# Tuning a helical minibinder against DksA

A phenylalanine sits in a loop of the target, a Pseudomonas protein containing a DnaK suppressor DksA N-terminal domain. Together with a tyrosine, a proline and a glycine, it offers a largely nonpolar surface to an 81-residue minibinder.

Target sequence: MTKEELLAMPAADYMNDVQLAFFRNLLLARLEELHVHYRDGKVQLESLENAADPADQAGVEEQRMFLGRSLQRDAAAIQEVKVALNDMESSYGFSVLTGEPIGLERLLVCPTAMYTVDEQNRRERHQLHLARTA

Starting binder: GISEEELEELIEAASNIAAYKAARDGKTSLESFADAFIRLLEHLIRKKFGDEIADYVFENVDVEKVAREQYEEHKDIINSN

Folding the sequences together gives this model.
């Protein structure tokens, strides 16, 4: 099923078995890509060798920190995908705040979204307010 | 801990999803709605607050009564198709 075929389905079909299968396959492919990227980063981190020259060792430490942050981002993204896959039998495609449909177009861009655009915008404004007043 | 306001928010979300699915699938009976609602409510509580709080809520709240109340409140949506 193509993206165009998905978007052509009637509104009454929202998150039926066909649409859920589409997003499940999309999420499984993303999960595999993330797992590969994570494993590659682990191999690179494990292959780093300390250097005798202090300037060279500073470069190794910078690369170690970069790889560490990359692995952390991958792990977080993997977890988000796993959460979305775990929602497939129940709440996937609906807001966890209100139960309203998130929408196919939004989920095609961000398949792990748990909020509508309006809800996400309110959350981002609130967090900017807290950061500004901290 | 889970506040009454937090629980009411999840009850509302579960009701809206269960009503939407009931209308979509033509499964509009109280029994069908209640089954979907209770499963969704448990899923949402476990997801947001973890297993311990979900177990506490389901041991101390009459979720069958809540499901019946939510069915009546959402009848228009449930029967919209």

The binder's first helix lies across this phenylalanine, target Phe94, and reaches from target Thr98 to Tyr14. Its second helix meets target Asp87, Ser90, Ser91 and Val96. All structures here, and all verdicts on whether binding strengthens, weakens or holds, come from computation rather than measurement. Each candidate is built from the current lead, initially the starting binder, and its mutations carry forward only if it takes the lead.

## 1. E9R + A13L

In the binder's first helix, Glu9 grazes target Leu97 and Ala13 rests on target Thr98. With E9R + A13L, predicted affinity falls sharply. Arg9 finds no steady partner, while Leu13 reaches target Val96 as well as Thr98. The larger leucine may hinder the helix's close approach, though the charge reversal could also contribute.

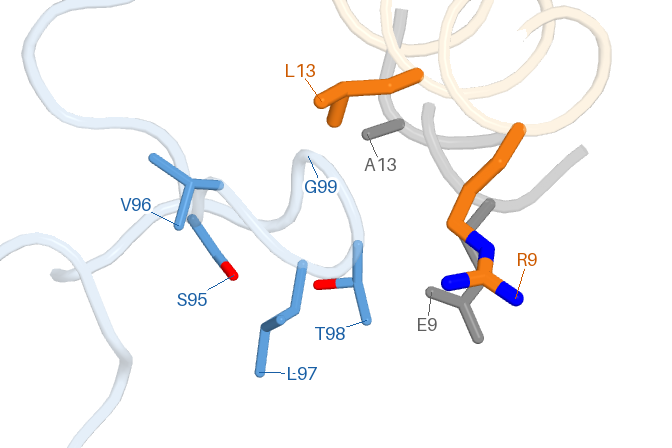
A13L and E9R beside target Val96, Leu97 and Thr98, with old side chains gray, new ones orange and target residues blue. Here and below, any dashes link polar atoms that lie close in one sampled model; the description keeps to bonds found in a majority of the models.

## 2. E12L + K21R

Binder Glu12 only brushes target Thr98, whereas Lys21 hydrogen-bonds to the backbone of target Ser90. This candidate is a much poorer predicted binder. Leu12 stays peripheral, and Arg21 keeps the hydrogen bond. Binder His43 loses its packing against target Asp87, but the contacts do not explain so large a drop.

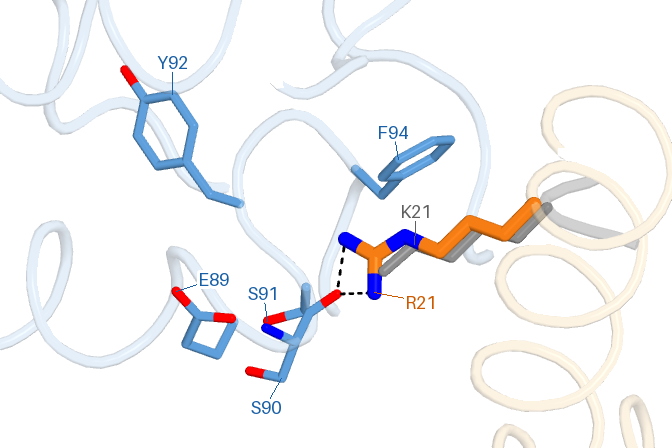
K21R near target Ser90, Ser91 and Phe94.

## 3. A13G + Y20F

These mutations remove the Ala13 methyl group beside target Thr98 and the hydroxyl of Tyr20, which lies against target Tyr14, Phe94 and Pro101. Predicted affinity is lower. Gly13 hardly reaches the target, and Phe20 keeps the aromatic neighbors but loses the proline. Glycine is a plausible cause, since it offers less packing surface and tends to destabilize helices.

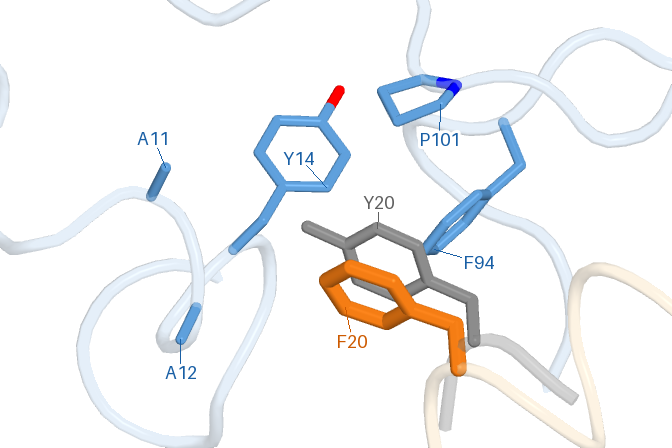
Y20F with target Tyr14, Phe94 and Pro101.

## 4. E9I + Y20L

Aliphatic side chains replace binder Glu9, at the edge of target Leu97, and Tyr20, on the target's aromatic patch. Predicted affinity is about unchanged, and the current lead stays. Leu20 touches target Phe94 and Pro101 but leaves Tyr14, while binder Arg24 gains packing against target Asp13 and Asn16. A ring at position 20 seems dispensable if enough hydrophobic surface remains.

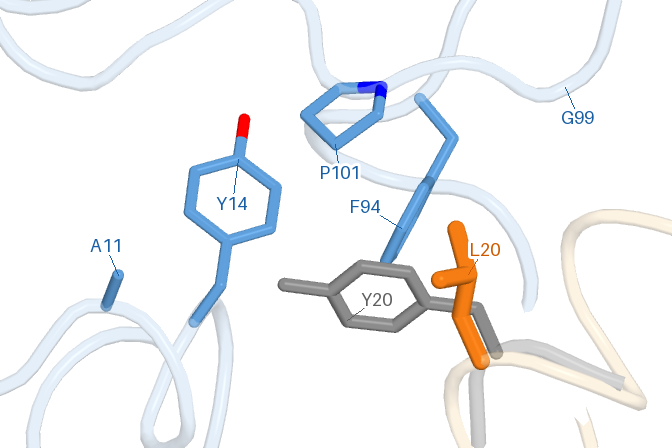
Y20L facing target Tyr14, Phe94 and Pro101.

## 5. A13S + Y20W + L40V

Alongside Ala13 on target Thr98 and Tyr20 on the aromatic patch, this candidate changes Leu40, a second-helix residue against target Ser90 and Ser91. By the model, it is far less likely to bind. Ser13 hydrogen-bonds to the backbone of target Leu97, Trp20 loses target Pro101, and Val40 keeps only target Ser90. Burying a hydroxyl or accommodating an indole may cost more than the new bond repays.

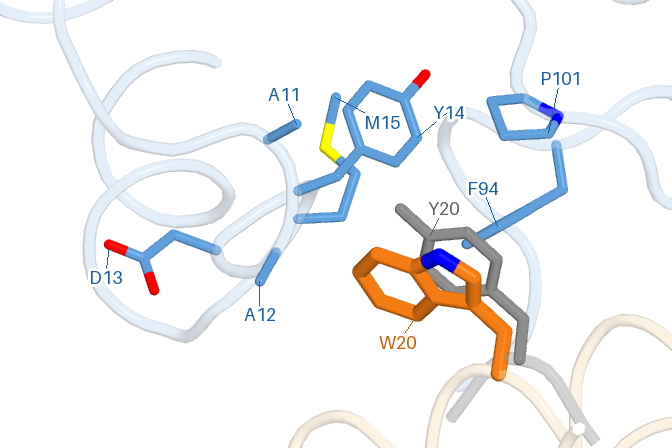
Y20W among target Tyr14, Met15, Phe94 and Pro101.

## 6. A36S + H74K

Neither Ala36, in the binder's second helix, nor His74, in its fourth, makes a lasting contact with the target. Predicted affinity rises, and the candidate becomes the current lead, carrying both mutations forward. Ser36 and Lys74 also lack steady target partners, so contacts do not explain the gain. An effect on the binder's own fold or charge is possible.

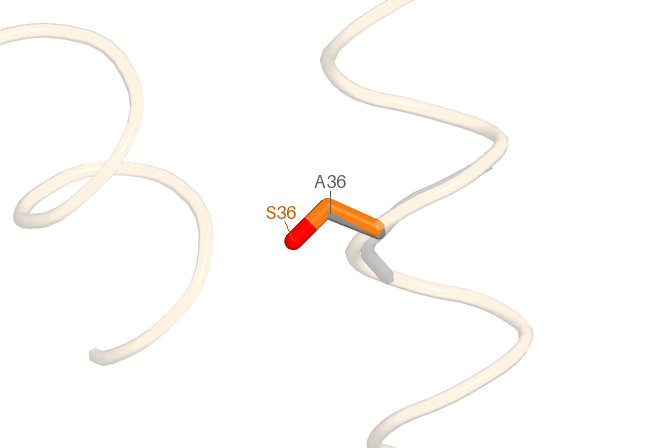
A36S, with no target residue close enough to be drawn.

## 7. A13I + L44K

In the current lead, Ala13 still sits on target Thr98, and Leu44 lightly touches target Ser91 and Val96. Mutating both gives a much lower predicted affinity. Ile13 spreads onto target Leu97, and Lys44 only skims Ser91. Farther along, binder Tyr20 and Arg24 lose contacts with target Tyr14, suggesting that bulk at position 13 may shift the helix.

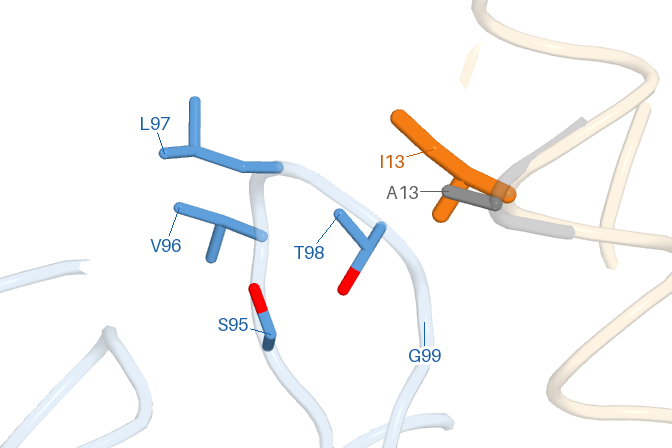
A13I against the target loop from Ser95 to Gly99.

## 8. A13V + I17L + L40A

Binder Ile17 nestles among target Ser91, Phe94 and Gly99, with Ala13 on target Thr98 and Leu40 on target Ser90 and Ser91. Predicted affinity drops steeply, and the model cannot place the binder reliably. All the replacements are nonpolar, so shape probably matters here beyond hydrophobicity, although no single mutation can be blamed.

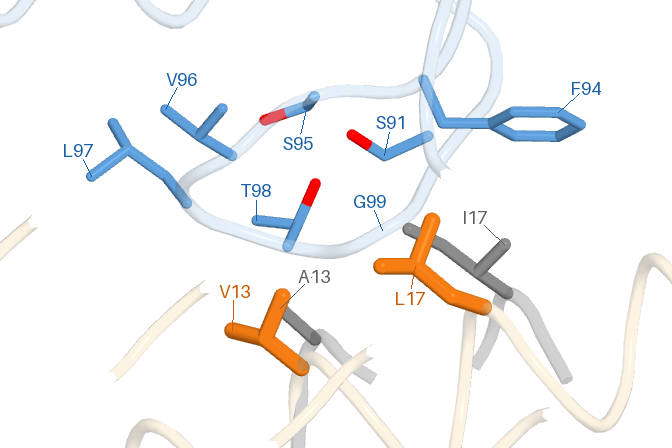
I17L and A13V near target Phe94, Thr98 and Gly99.

## 9. N16M + R24Y + L40S

Binder Asn16 hydrogen-bonds to the target backbone at Thr98, and Arg24 does so at target Tyr14 and Met15. Leu40 covers target Ser90 and Ser91. The triple mutant is a far poorer predicted binder, with no dependable bound arrangement. Losing those polar groups while shrinking position 40 may remove too much support at once.

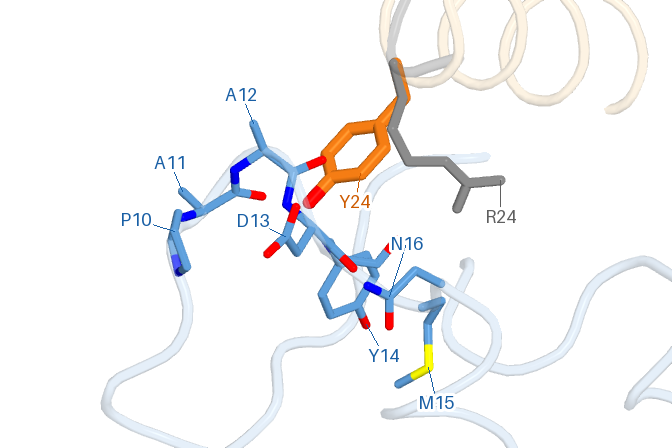
R24Y near target Tyr14 and Met15, with the variant laid onto the earlier design's pose.

## 10. E12Y + I17F + R24I

This set alters Glu12 at the fringe of target Thr98, Ile17 over target Ser91, Phe94 and Gly99, and the backbone-binding Arg24. Predicted affinity is far lower. Phe17 no longer meets target Gly99, and Ile24 trades hydrogen bonds for nonpolar contacts. Binder Ala13 loses its packing on target Thr98, and Tyr20 leaves the target's aromatic rings, so the helix appears to settle in a less favorable position.

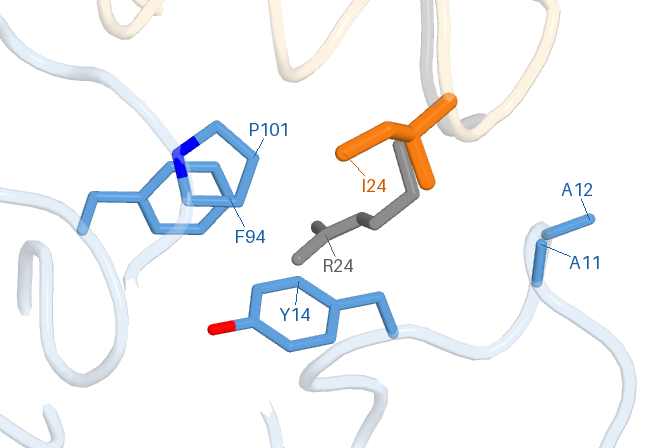
R24I with target Ala12, Tyr14, Phe94 and Pro101, with the old binder laid onto the new pose.

## 11. L10W + E12Y + Y20V

Binder Leu10 and Glu12 make glancing contact with target Val96 and Thr98, respectively, while Tyr20 covers the aromatic patch. The model finds this candidate much less likely to bind and gives no trustworthy complex. Valine may be too short to fill the space that leucine could, or the added rings may disturb the helix's fit.

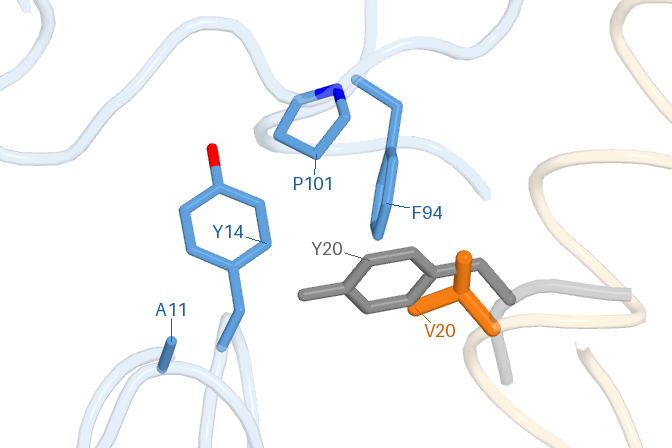
Y20V opposite target Tyr14, Phe94 and Pro101.

## 12. E9D + R24Y + K47R

Binder Glu9 borders target Leu97, Arg24 bonds to the target backbone, and Lys47 forms a salt bridge with target Asp87 while touching Val96. Predicted affinity holds roughly steady, so the current lead is retained. Tyr24 lies against target Ala12, Tyr14 and Phe94, Arg47 preserves the salt bridge, and binder Tyr20 gains a hydrogen bond to target Glu100. These new contacts may offset the lost backbone bonds. R24Y alone is therefore unlikely to explain candidate 9.

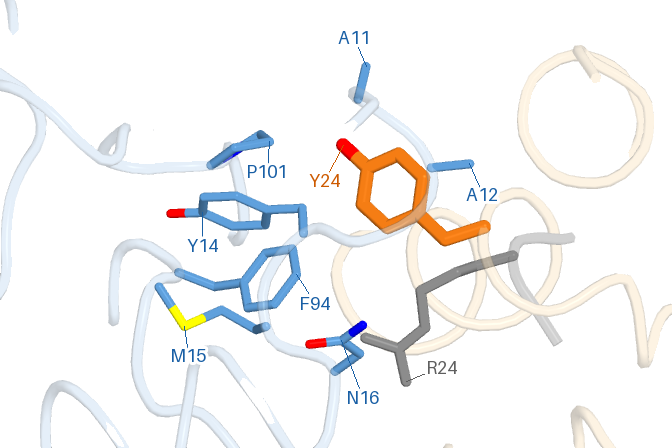
R24Y beside target Ala12, Tyr14 and Phe94.

## 13. E9Q + I17K

One mutation neutralizes binder Glu9, which skims target Leu97, and the other puts a charge where Ile17 meets target Ser91, Phe94 and Gly99. A large fall in predicted affinity follows, and the binder's placement becomes uncertain. Since position 9 has accepted other residues, the likelier cause is the cost of burying lysine against a largely nonpolar surface.

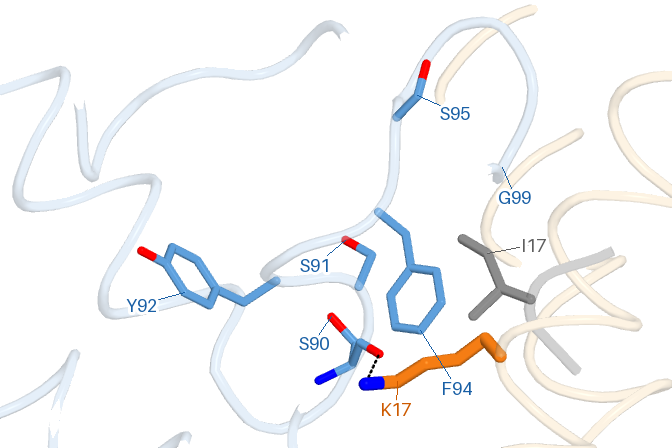
I17K near target Ser91, Phe94 and Gly99.

## 14. N16L + H43Y + K47V

Binder Asn16 bonds to the backbone of target Thr98, His43 hydrogen-bonds to target Asp87 and Ser90, and Lys47 pairs with that same aspartate. The result is a much poorer predicted binder. Leu16 rests on target Gly99 and Glu100, Tyr43 keeps the bond to Asp87 only, and Val47 has no stable target contact. Losing the salt bridge probably contributes, though its effect is not isolated.

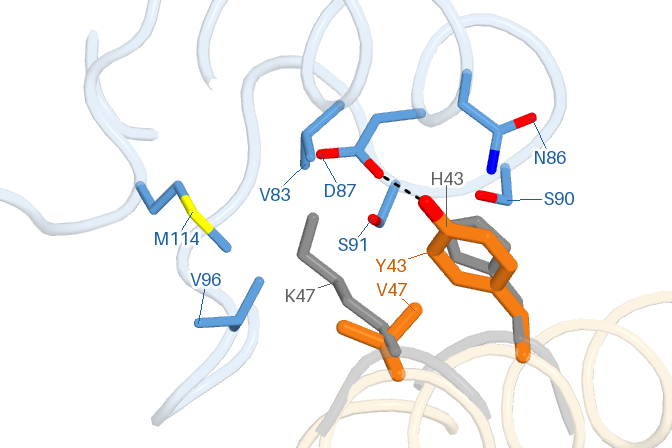
H43Y and K47V around target Asp87, Ser90 and Val96.

## 15. I17S + Y20K + L40Y

Polar residues replace binder Ile17 and Tyr20, which both touch target Phe94, and a ring replaces Leu40 beside target Ser90 and Ser91. Predicted affinity falls a long way, and no convincing complex emerges. Stripping the hydrophobic cover from the phenylalanine is a reasonable explanation, perhaps compounded by crowding at position 40.

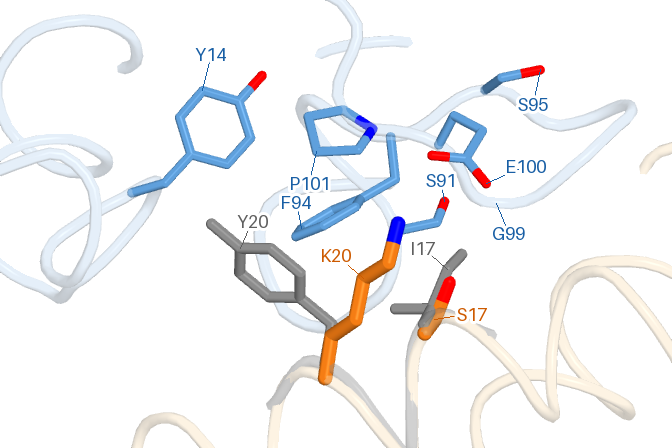
I17S and Y20K near target Tyr14, Phe94 and Gly99, with the variant superimposed on the earlier design's pose.

## 16. N16K + R24F + L44P

Binder Asn16 and Arg24 supply hydrogen bonds to the target backbone, while Leu44 just reaches target Ser91 and Val96. This combination is far less likely to bind, by the model, and its docking is unresolved. Proline lacks the amide hydrogen that a helix needs, so it may distort the second helix just as the first loses polar anchors.

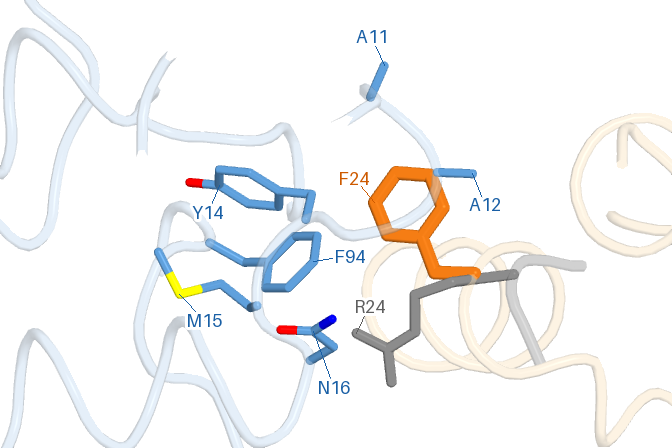
R24F with target Tyr14, Met15 and Phe94.

## 17. N16D + I17W

Binder Asn16 and Ile17 both lie against target Gly99, with the isoleucine also on target Ser91 and Phe94. Predicted affinity is much lower, and there is no reliable structure to interpret. Tryptophan may be too large for this space, and aspartate may be repelled by target Glu100.

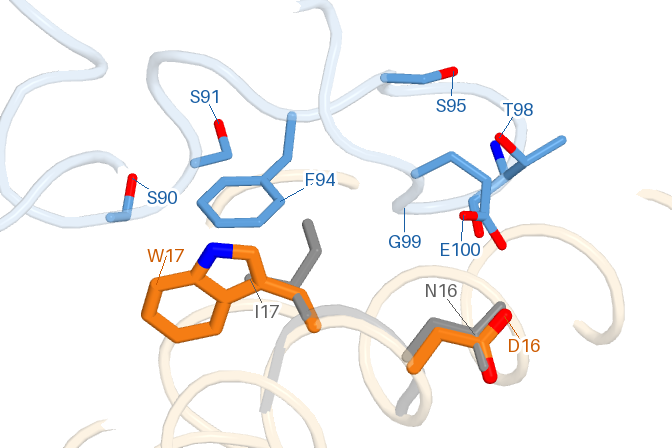
I17W and N16D near target Phe94, Gly99 and Glu100, with the variant overlaid on the earlier design's pose.

## 18. N16H + Y20F + L40V

Binder Asn16 bonds to the backbone of target Thr98, Tyr20 contacts target Tyr14, Phe94 and Pro101, and Leu40 spans target Ser90 and Ser91. Predicted affinity is higher, and this candidate becomes the current lead. His16 gives up the hydrogen bond and lies on target Gly99 and Glu100. Phe20 retains the aromatic partners, and Val40 retains Ser90. Binder Arg24 and His43 gain packing against target Asp13 and Asn86, respectively.

Histidine may suit the acidic edge of the loop, but the credit belongs to the set. Y20F and L40V also appear in candidates 3 and 5, which points toward their accompanying mutations as the source of those losses.

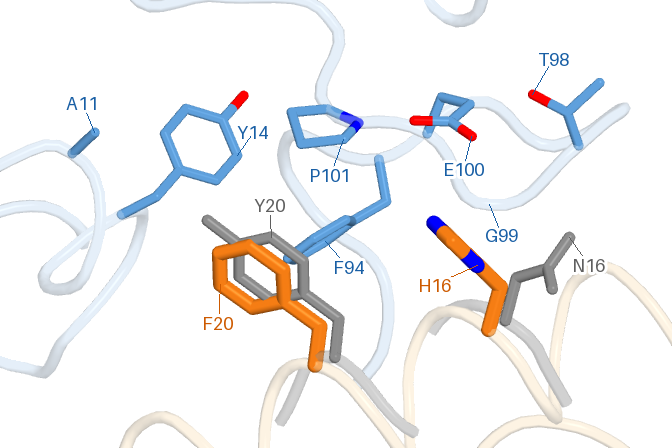
Y20F and N16H with target Tyr14, Phe94, Gly99 and Glu100.

## The final design

The best predicted binder overall is candidate 18, which differs from the start by N16H + Y20F + A36S + L40V + H74K.

Final sequence: GISEEELEELIEAASHIAAFKAARDGKTSLESFADSFIRVLEHLIRKKFGDEIADYVFENVDVEKVAREQYEEKKDIINSN

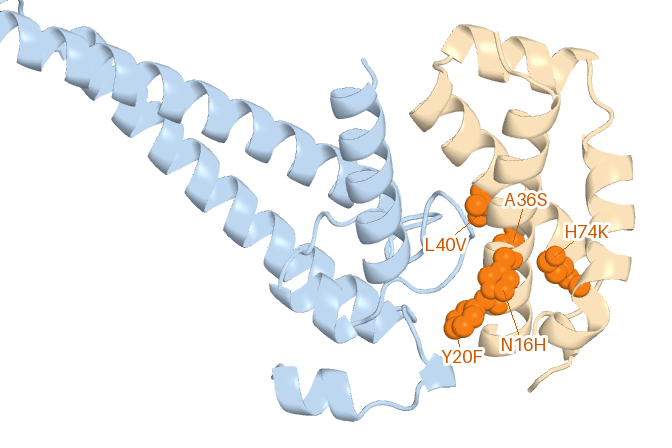
The whole final complex, with the target pale blue, the binder pale orange and side chains that differ from the start as orange spheres.

## What this target wants from a binder

The predictions favor a first helix fitted closely to the target's loop, with small Ala13 on target Thr98 and hydrophobic Ile17 on target Phe94 and Gly99. Every candidate that changes either has lower predicted affinity, although each carries other mutations too. Binder position 20 suits a substantial hydrophobic side chain: phenylalanine in the final design, with tyrosine or leucine also workable.

Around this core, the predictions favor polar binder residues: histidine or asparagine at 16, Lys21 reaching the backbone of target Ser90, and Arg24 reaching that of target Tyr14 and Met15. Tyrosine can serve at 24 in one combination. On the second helix, they favor valine or leucine at 40, with His43 and a positive charge at 47 facing target Asp87. Ser36 and Lys74 help as a pair without steady target contact.

By the same predictions, the changes to avoid are added bulk or glycine at 13, charged, polar or aromatic residues at 17, proline within the second helix, and loss of the charge at 47.